# Designing a nanobody against cytidylate kinase

Target, cytidylate kinase from Methanosphaerula palustris: MRITISGPPGSGTTSLSKHLAAEHNLKLISAGEVFRQLAREKGMDLAAFGELAENDPSIDLMIDARQKQIATEQDDIIVEGRLSGRMVEQADLRIWLNAPLTCRVGRIAFRDSVTCEEEAMTLTREREASEAKRYMMYYQIDISDLSSYHLVLNTERWSVGQLGLIVNCAIAAVRD

Starting nanobody binder, numbered sequentially along its chain: EVQLVESGGGVVQPGGSLRLSCAASGFSQFLPAMYWYRQAAGIERELIASINPLDITKYVDSVKGRFTISRDNSENTMYLQMNSLRAEDTGLYYCTANQVTIINKEHIALSYWGQGTLVTVSS

Folding the sequences together gives this model.
């Protein structure tokens, strides 16, 4: 079983991915874990590696290539990441999580301890625009094109447990 | 310094095959998005195939099923396998690459072009 879970920042991809991985005994492959793995391989702490990545586009390509390699070589996985639904051709289920920008900003501000909502909104919009531009420049991928996803779920309305129930129905349907 | 050098062009009969190569140098770890263009005499260059760093490929309809783009990162080389060649495939074939770099915290795409390799399909 190969599942991809993608979405914009603050959409709840990590929480749902961890929930489903535990419930279905699937290995979770995240861009964050790949980033940490590459930092270790290069003998760099995370702050130094992050600074290198900000100045060298090849680090982004390396992370994405490594995540794709792992996803191709393994089964019984959840691949969590913005591009995972586009890079894992053999995925049984491709999920996109969405939420209104105001909802996502609130989650990001709480997570990052940012007290000014207007500042958090601006930073989030800038981050998303920068990411969309990079994906188009690197890969010629329009990240706003959701046509390849099998499920698109609104995470403002549903708790993680409720999303799990919905996705479990889809998993049962794929296995049938 | 980025350089792109095409090879493998030549004269071939209709229905024949050729394999074009694009040797890329000056890229450090990964080949960027790369493209094949062709130009027939008196016509604007036409994008015919692309491959990105995730090995996702795209083709113009006139070559789908006949041409295959591929790459080998270990050899820093992109390929175009051309099968079932037709007279209208005659032209100068260019390898291109879009290298993304960061200047003043901005992502900038730089386009590089090879000199081209000639493909002639004739009886």
């Amino acid at each position: 079983m190969r599942i991809t879970i993608s979405g914009p920042p603050g959409s709840g991809t990590t929480s749902l991915s961890k929930h489903l991985a535990a419930e279905h005994n699937l290995k979770l492959i995240s861009a964050g874990e790949v980033f940490r793995q590459l930092a270790r391989e290069k003998g760099m702490d995370l702050a130094a590696f992050g600074e290198l990545a900000e100045n060298d586009p090849s680090i982004d390509l390396m992370i994405d290539a490594r995540q794709k390699q792992i996803a191709t070589e393994q089964d019984d996985i959840i691949v969590e990441g913005r591009l995972s639904g586009r890079m894992v051709e053999q995925a049984d289920l491709r999920i996109w999580l969405n939420a209104p920008l105001t909802c996502r900003v609130g989650r990001i501000a709480f997570r990052d301890s940012v007290t000014c909502e207007e500042e958090a909104m601006t930073l989030t919009r800038e981050r998303e625009a920068s990411e969309a531009k990079r994906y188009m420049m690197y890969y010629q991928i329009d990240i706003s094109d959701l046509s390849s996803y099998h499920l698109v779920l609104n995470t403002e309305r549903w708790s993680v447990g409720q999303l799990g129930l919905i996705v479990n129905c889809a998993i049962a349907a794929v296995r049938d | 310094e980025v350089q792109l050098v095409e090879s493998g062009g030549g004269v071939v009969q209709p229905g024949g095959s050729l394999r074009l190569s694009c040797a890329a140098s000056g890229f450090s770890q990964f080949l960027p998005a790369m493209y094949w263009y062709r130009q027939a005499a008196g016509i604007e260059r036409e994008l015919i195939a692309s491959i990105n760093p995730l090995d996702i490929t795209k083709y113009v309809d006139s070559v789908k099923g006949r041409f295959t783009i591929s790459r080998d990162n270990s050899e820093n080389t992109m390929y175009l396998q051309m099968n079932s060649l037709r007279a209208e495939d005659t032209g100068l074939y260019y390898c291109t690459a879009n290298q993304v770099t960061i200047i003043n915290k901005e992502h900038i795409a730089l386009s590089y072009w090879g000199q081209g390799t000639l493909v002639t399909v004739s009886s």

All structures and binding effects described here are predicted by computer, and none is measured in a laboratory.

## The CDR3 and CDR1 loops

What do Ile102Leu and His107Tyr, both in the binder's CDR3, do to the starting design?

Prediction: Predicted binding is essentially unchanged, so the starting design remains the baseline, the best design so far. Leu102 keeps isoleucine's contact with target Pro57 but loses Asn55 and Asp56. Tyr107 reaches target Pro57 while giving up histidine's hydrogen bond to Tyr138. Gains and losses may offset each other.

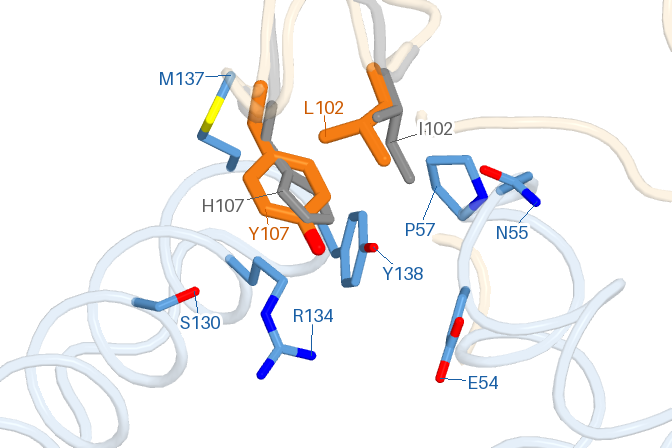
His107Tyr and Ile102Leu near target Pro57 and Tyr138, with old side chains gray, new ones orange and target residues blue. Dashes in these pictures mark polar contacts in a single prediction; the text goes by what most predictions agree on, which may be fewer bonds.

How does the binder fare with Phe30Ser in CDR1 and Glu106Arg in CDR3?

Prediction: The variant ranks level with the baseline and is not kept. Serine loses the phenyl ring's contacts with target Leu61 and Met62, while binder Gln29 gains a hydrogen bond to target Ser58. Position 106 has no stable contact with either charge.

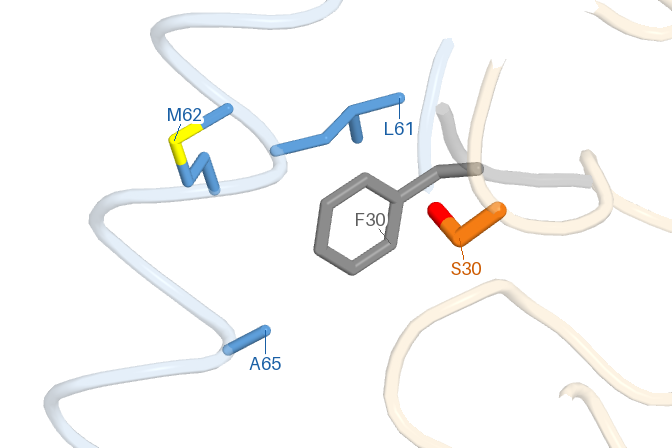
Phe30Ser beside target Leu61, Met62 and Ala65.

What about Phe30Ser alone?

Prediction: Predicted affinity is again similar, and the baseline stands. The same hydrophobic contacts disappear, while binder Gln29 settles against target Ser58 and binder Leu54 against target Met87. The aromatic ring appears dispensable, perhaps because other residues compensate.

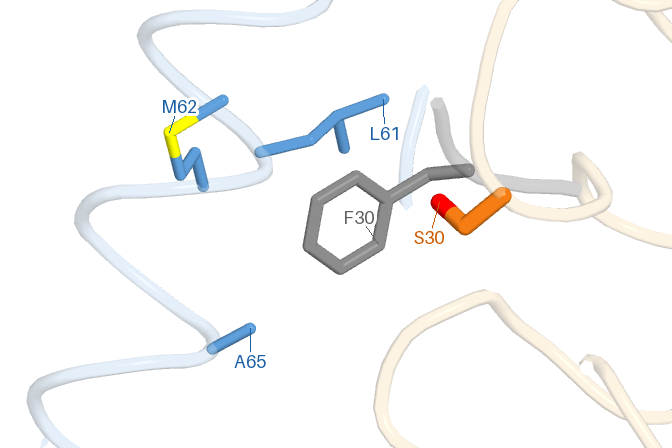
Phe30Ser alone, with target Leu61, Met62 and Ala65.

What follows from Ile102Val with His107Arg in CDR3?

Prediction: This variant outperforms the baseline in silico and replaces it. Arg107 keeps histidine's hydrogen bond to target Tyr138, and adds a salt bridge to Asp60 and hydrogen bonds to the backbone of Ala53 and Glu54. The smaller Val102 retains target Asn55 and Pro57 but loses Asp56. Arginine's reach and charge plausibly outweigh its closeness to the target's positive Arg134, although this pair does not separate the two substitutions.

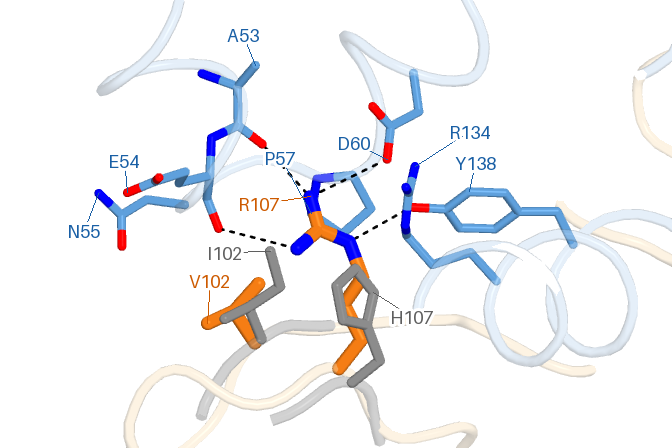
His107Arg and Ile102Val among target Ala53, Glu54, Pro57, Asp60, Arg134 and Tyr138.

## Position 107 and the edges of the interface

With Val102 and Arg107 in place, what does Ile108Val do in CDR3?

Prediction: It is expected neither to help nor to hurt, and is not adopted. Either side chain only grazes target Met137, so a methyl group probably matters little here. A new salt bridge elsewhere, from binder Asp55 to target Lys68, brings no evident benefit.

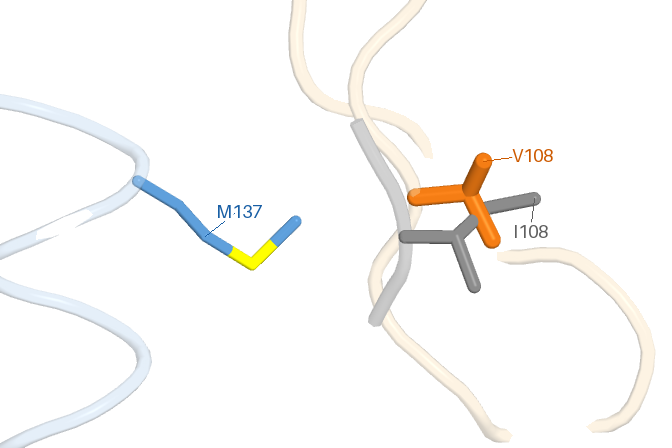
Ile108Val next to target Met137.

How do Ile56Asp in CDR2 and Ala109Ser in CDR3 affect the design?

Prediction: Predicted binding is reduced, and both are dropped. Ile56 lightly touches target Arg86 and Ile141, whereas aspartate puts a negative charge near target Glu89. Position 109 brushes target Met137 before and after. Charge repulsion is a plausible cause, though Ile56Asp is not tested alone.

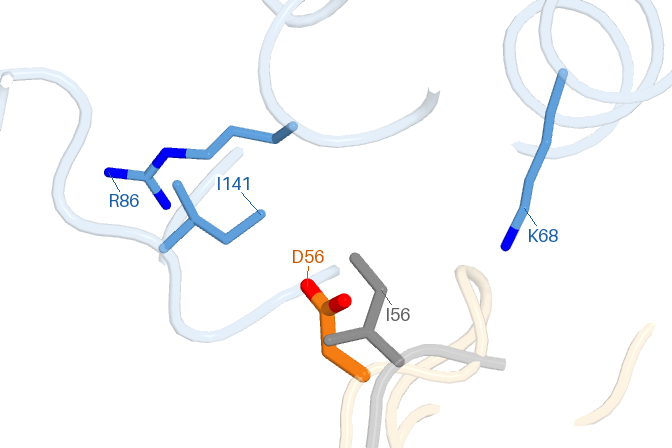
Ile56Asp with target Lys68, Arg86 and Ile141.

What happens with Ser28Thr and Gln29Ile in CDR1?

Prediction: The ranking hardly moves, leaving the baseline in place. Thr28 loses serine's faint contact with target Ser58, and Ile29, like glutamine, only skims target Ser58 and Met62. These branched side chains seem to find little surface to cover.

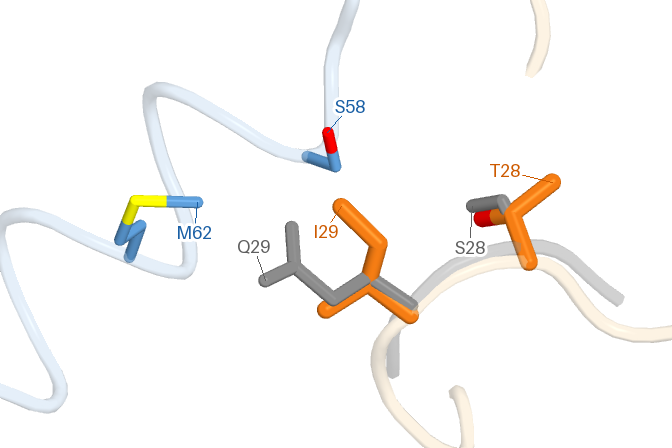
Gln29Ile and Ser28Thr near target Ser58 and Met62.

What is the effect of Arg107Thr in CDR3?

Prediction: Predicted affinity is much lower, so Arg107 stays. Threonine touches only target Met137. The salt bridge to target Asp60 and the hydrogen bonds to Ala53, Glu54 and Tyr138 all vanish, probably because a short, neutral side chain can neither span this site nor pair with its acid.

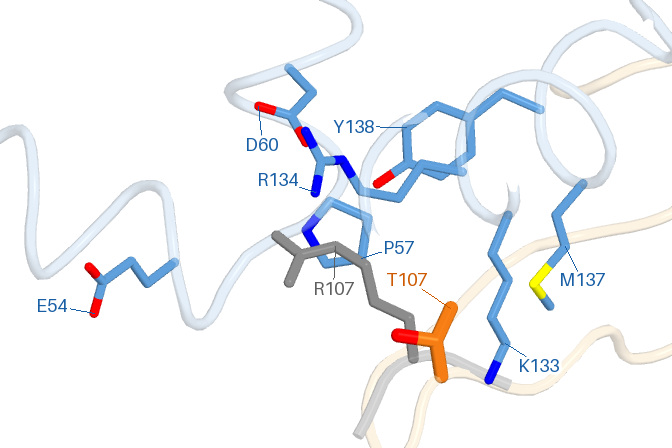
Arg107Thr among target Glu54, Asp60, Met137 and Tyr138.

And what of Arg107Gln at the same position?

Prediction: It also ranks far below the baseline and is discarded. Gln107 lies against target Met137 and makes a backbone hydrogen bond to Lys133, but arginine's polar network is lost. A new salt bridge from binder Lys105 to target Glu51 does not make up the difference. Polarity alone is apparently no substitute for arginine's length and charged tip.

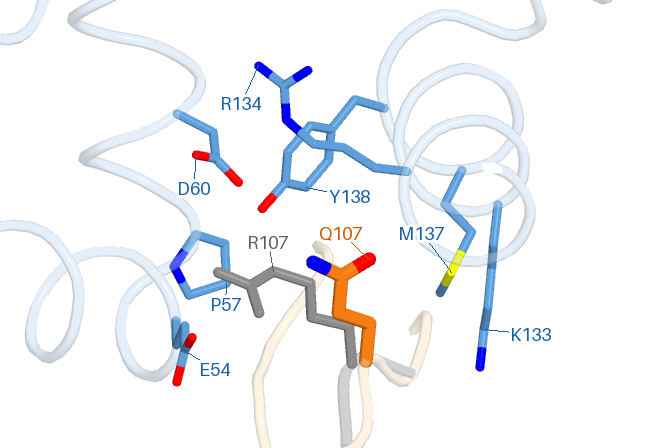
Arg107Gln among target Asp60, Lys133, Met137 and Tyr138.

Where does the CDR3 pair Gln99Lys and Ile108Val rank?

Prediction: It lands about even with the baseline, which is retained. Neither residue at 99 engages the target steadily, and position 108 remains at the fringe of target Met137. Nearby contacts shuffle, with binder Ala109 meeting that methionine as binder Arg107 leaves it.

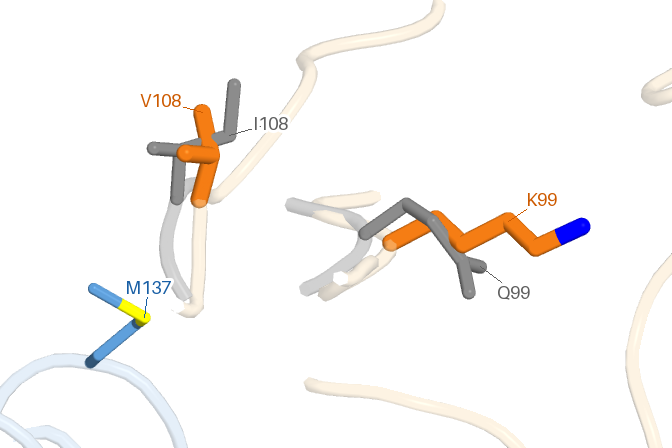
Ile108Val and Gln99Lys, shown with target Met137.

What does Gln29Met do in CDR1?

Prediction: Computed binding stays about the same, and Gln29 is kept. Methionine rests more fully against target Ser58 and Met62 than glutamine does, while binder Arg107 moves away from target Arg134. Closer contact at this edge does not by itself seem enough to matter.

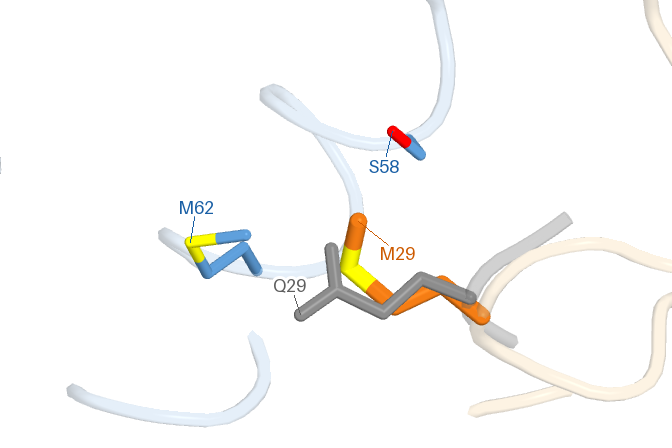
Gln29Met beside target Ser58 and Met62.

## Around the target's Tyr138 and Tyr139

How does the design respond to Ala33Ile in CDR1?

Prediction: Predicted binding is improved, and Ile33 joins the baseline. Alanine scarcely reaches target Tyr138 and Gln140, whereas isoleucine fits against Tyr139 and Gln140. The larger hydrophobic side chain probably fills space that alanine leaves open, and it does so without displacing other contacts.

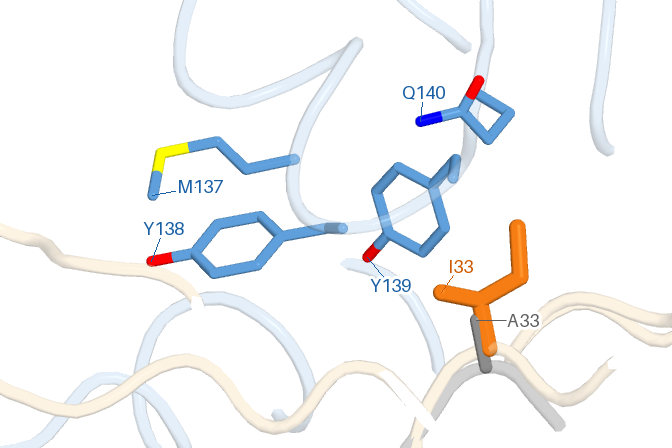
Ala33Ile with target Met137, Tyr138, Tyr139 and Gln140.

What comes of combining Val100Glu and Ala109Tyr in CDR3?

Prediction: The variant underperforms by a wide margin in silico and is set aside. Val100 sits against target Pro57, Met137 and Tyr138. Glutamate loses Met137 but forms a hydrogen bond to Tyr138, while binder Tyr109 bonds to the backbone of target Met137. Meanwhile, binder Arg107 loses its salt bridge to target Asp60 and its bond to Ala53. That disruption, or a charge in largely nonpolar surroundings, may cost more than the new bonds return.

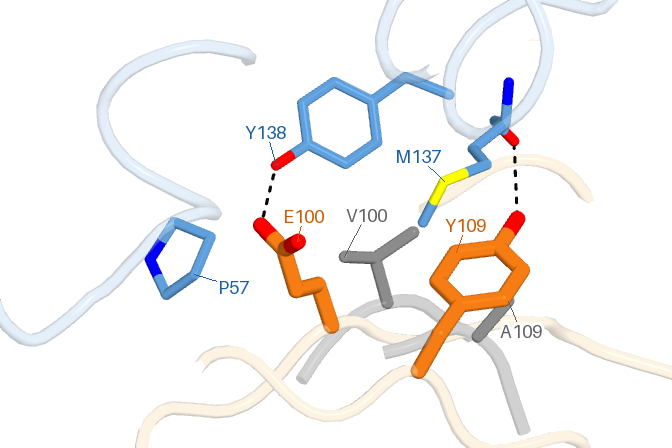
Val100Glu and Ala109Tyr near target Pro57, Met137 and Tyr138.

How do Pro53Trp in CDR2 and Ile108Tyr in CDR3 compare with the baseline?

Prediction: Together they are expected to hurt, and neither is carried forward. Pro53 contacts target Leu61 and Tyr139, but tryptophan keeps only Leu61. Tyr108 still just grazes target Met137, and binder Arg107 loses contact with target Arg134 and Met137. Tryptophan may be too bulky for proline's place, though either substitution could contribute.

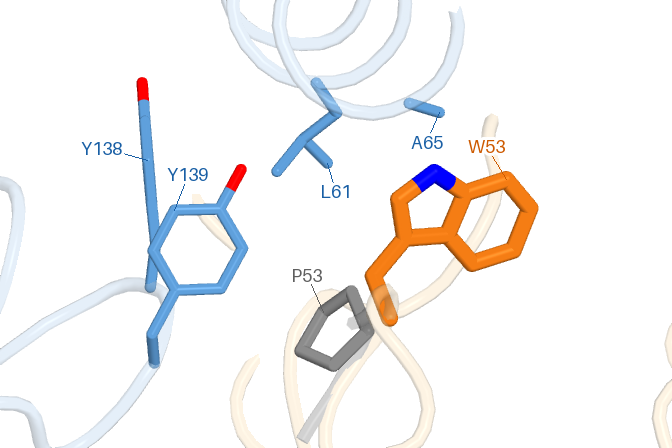
Pro53Trp among target Leu61, Ala65, Tyr138 and Tyr139.

What does Asn52Leu do in CDR2?

Prediction: Predicted affinity is lower, so Asn52 remains. Leucine touches target Tyr139 and Gln140 but cannot make asparagine's hydrogen bond to the Tyr139 backbone. CDR1 contacts also shift: binder Phe30 leaves target Leu61 and Met62 as binder Leu31 meets target Pro57, Leu61 and Tyr138. The hydrogen bond likely offers an anchor that a nonpolar group of similar size cannot.

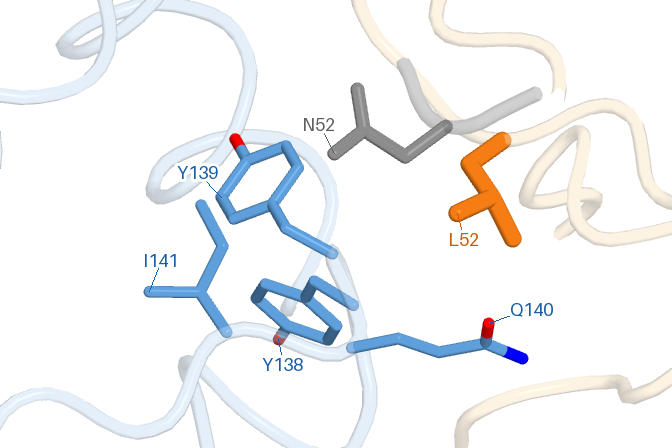
Asn52Leu beside target Tyr138, Tyr139, Gln140 and Ile141.

## Along the target from Asn55 to Met62

What results from Gln29His with Phe30Val in CDR1?

Prediction: The variant ranks slightly higher and becomes the baseline. His29 lies against target Met62, which glutamine only brushes. Val30 keeps target Leu61 and Met62 while giving up Ala65. A smaller hydrophobic residue seems sufficient here, but the modest gain cannot be assigned to either substitution.

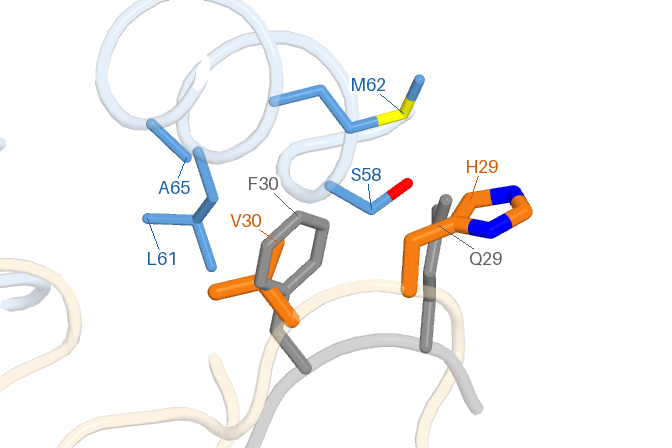
Phe30Val and Gln29His with target Ser58, Leu61, Met62 and Ala65.

How does Ser28Leu in CDR1 fare?

Prediction: Predicted binding is effectively unchanged, and Ser28 stays. Leucine, like serine, makes only glancing contact with target Ser58, which suggests that this position is too peripheral for added bulk to count.

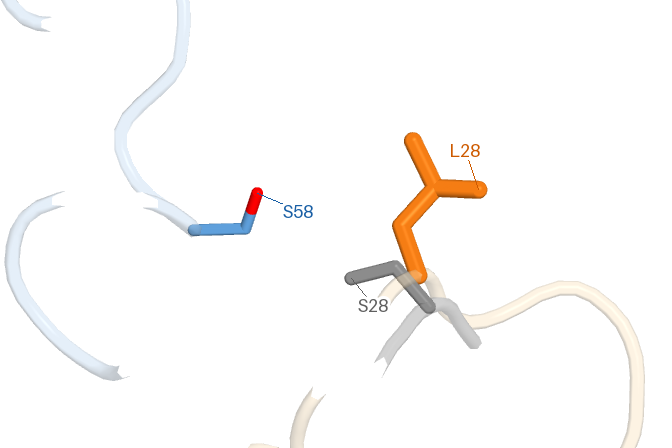
Ser28Leu near target Ser58.

What do Val102His and Ala109Ile do in CDR3?

Prediction: Modelled affinity is far lower, and the baseline holds. His102 keeps valine's contacts with target Asn55 and Pro57, adds Asp56, and forms hydrogen bonds to the backbone of Glu54 and Asn55. Ile109 meets target Met137 more fully than alanine does. These added contacts do not explain the drop.

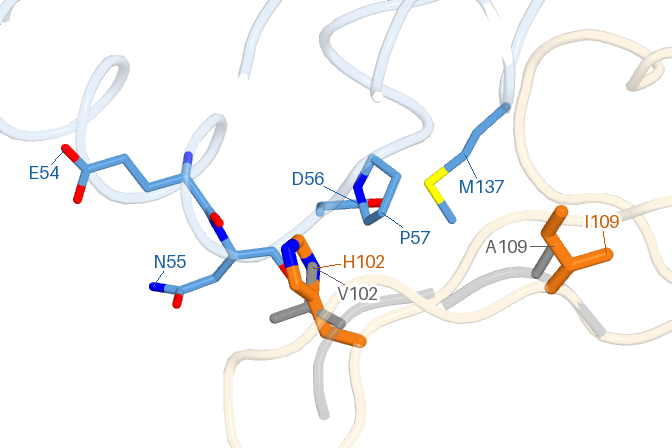
Val102His and Ala109Ile with target Glu54, Asn55, Asp56, Pro57 and Met137.

## The whole interface

The best design carries Gln29His, Phe30Val, Ala33Ile, Ile102Val and His107Arg. It ranks far above the starting nanobody, and its interface is predicted with confidence.

Final sequence: EVQLVESGGGVVQPGGSLRLSCAASGFSHVLPIMYWYRQAAGIERELIASINPLDITKYVDSVKGRFTISRDNSENTMYLQMNSLRAEDTGLYYCTANQVTVINKERIALSYWGQGTLVTVSS

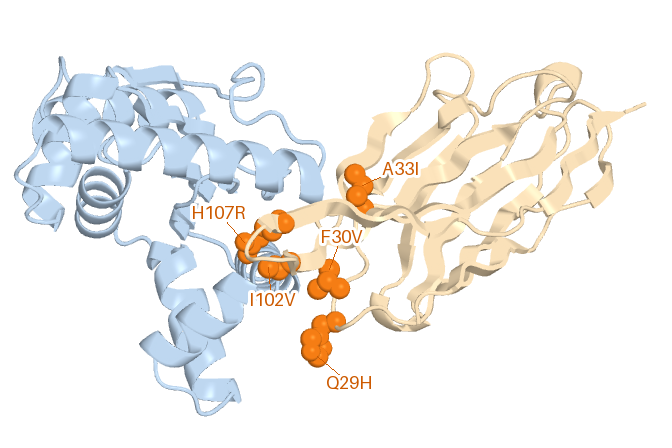
The final complex, with the target pale blue, the binder pale orange and side chains that differ from the start as orange spheres.

## What this target wants from a binder

The predictions most clearly favor arginine at binder position 107, where a long, positive side chain reaches target Asp60 and Tyr138. They also favor isoleucine over alanine at 33, against target Tyr139 and Gln140, and asparagine at 52, which bonds to the target's backbone. Each of these preferences is supported by a single substitution.

Compact nonpolar binder residues supply much of the remaining modelled interface. Val100 and Val102 flank target Pro57, Val30 and Pro53 meet target Leu61, and Leu54 rests against target Met87 and Tyr139. Binder Lys58 adds a hydrogen bond to the backbone of target Gln140. Binder positions 28 to 30 tolerate several side chains with little predicted effect.

The predictions argue against threonine or glutamine at 107 and leucine at 52. With less certainty, because the substitutions come in pairs, they also disfavor acids at 56 and 100, tryptophan at 53, histidine at 102 and residues larger than alanine at 109. Extra contacts alone do not ensure better predicted binding, so weigh each new one against what it may displace, especially around binder Arg107.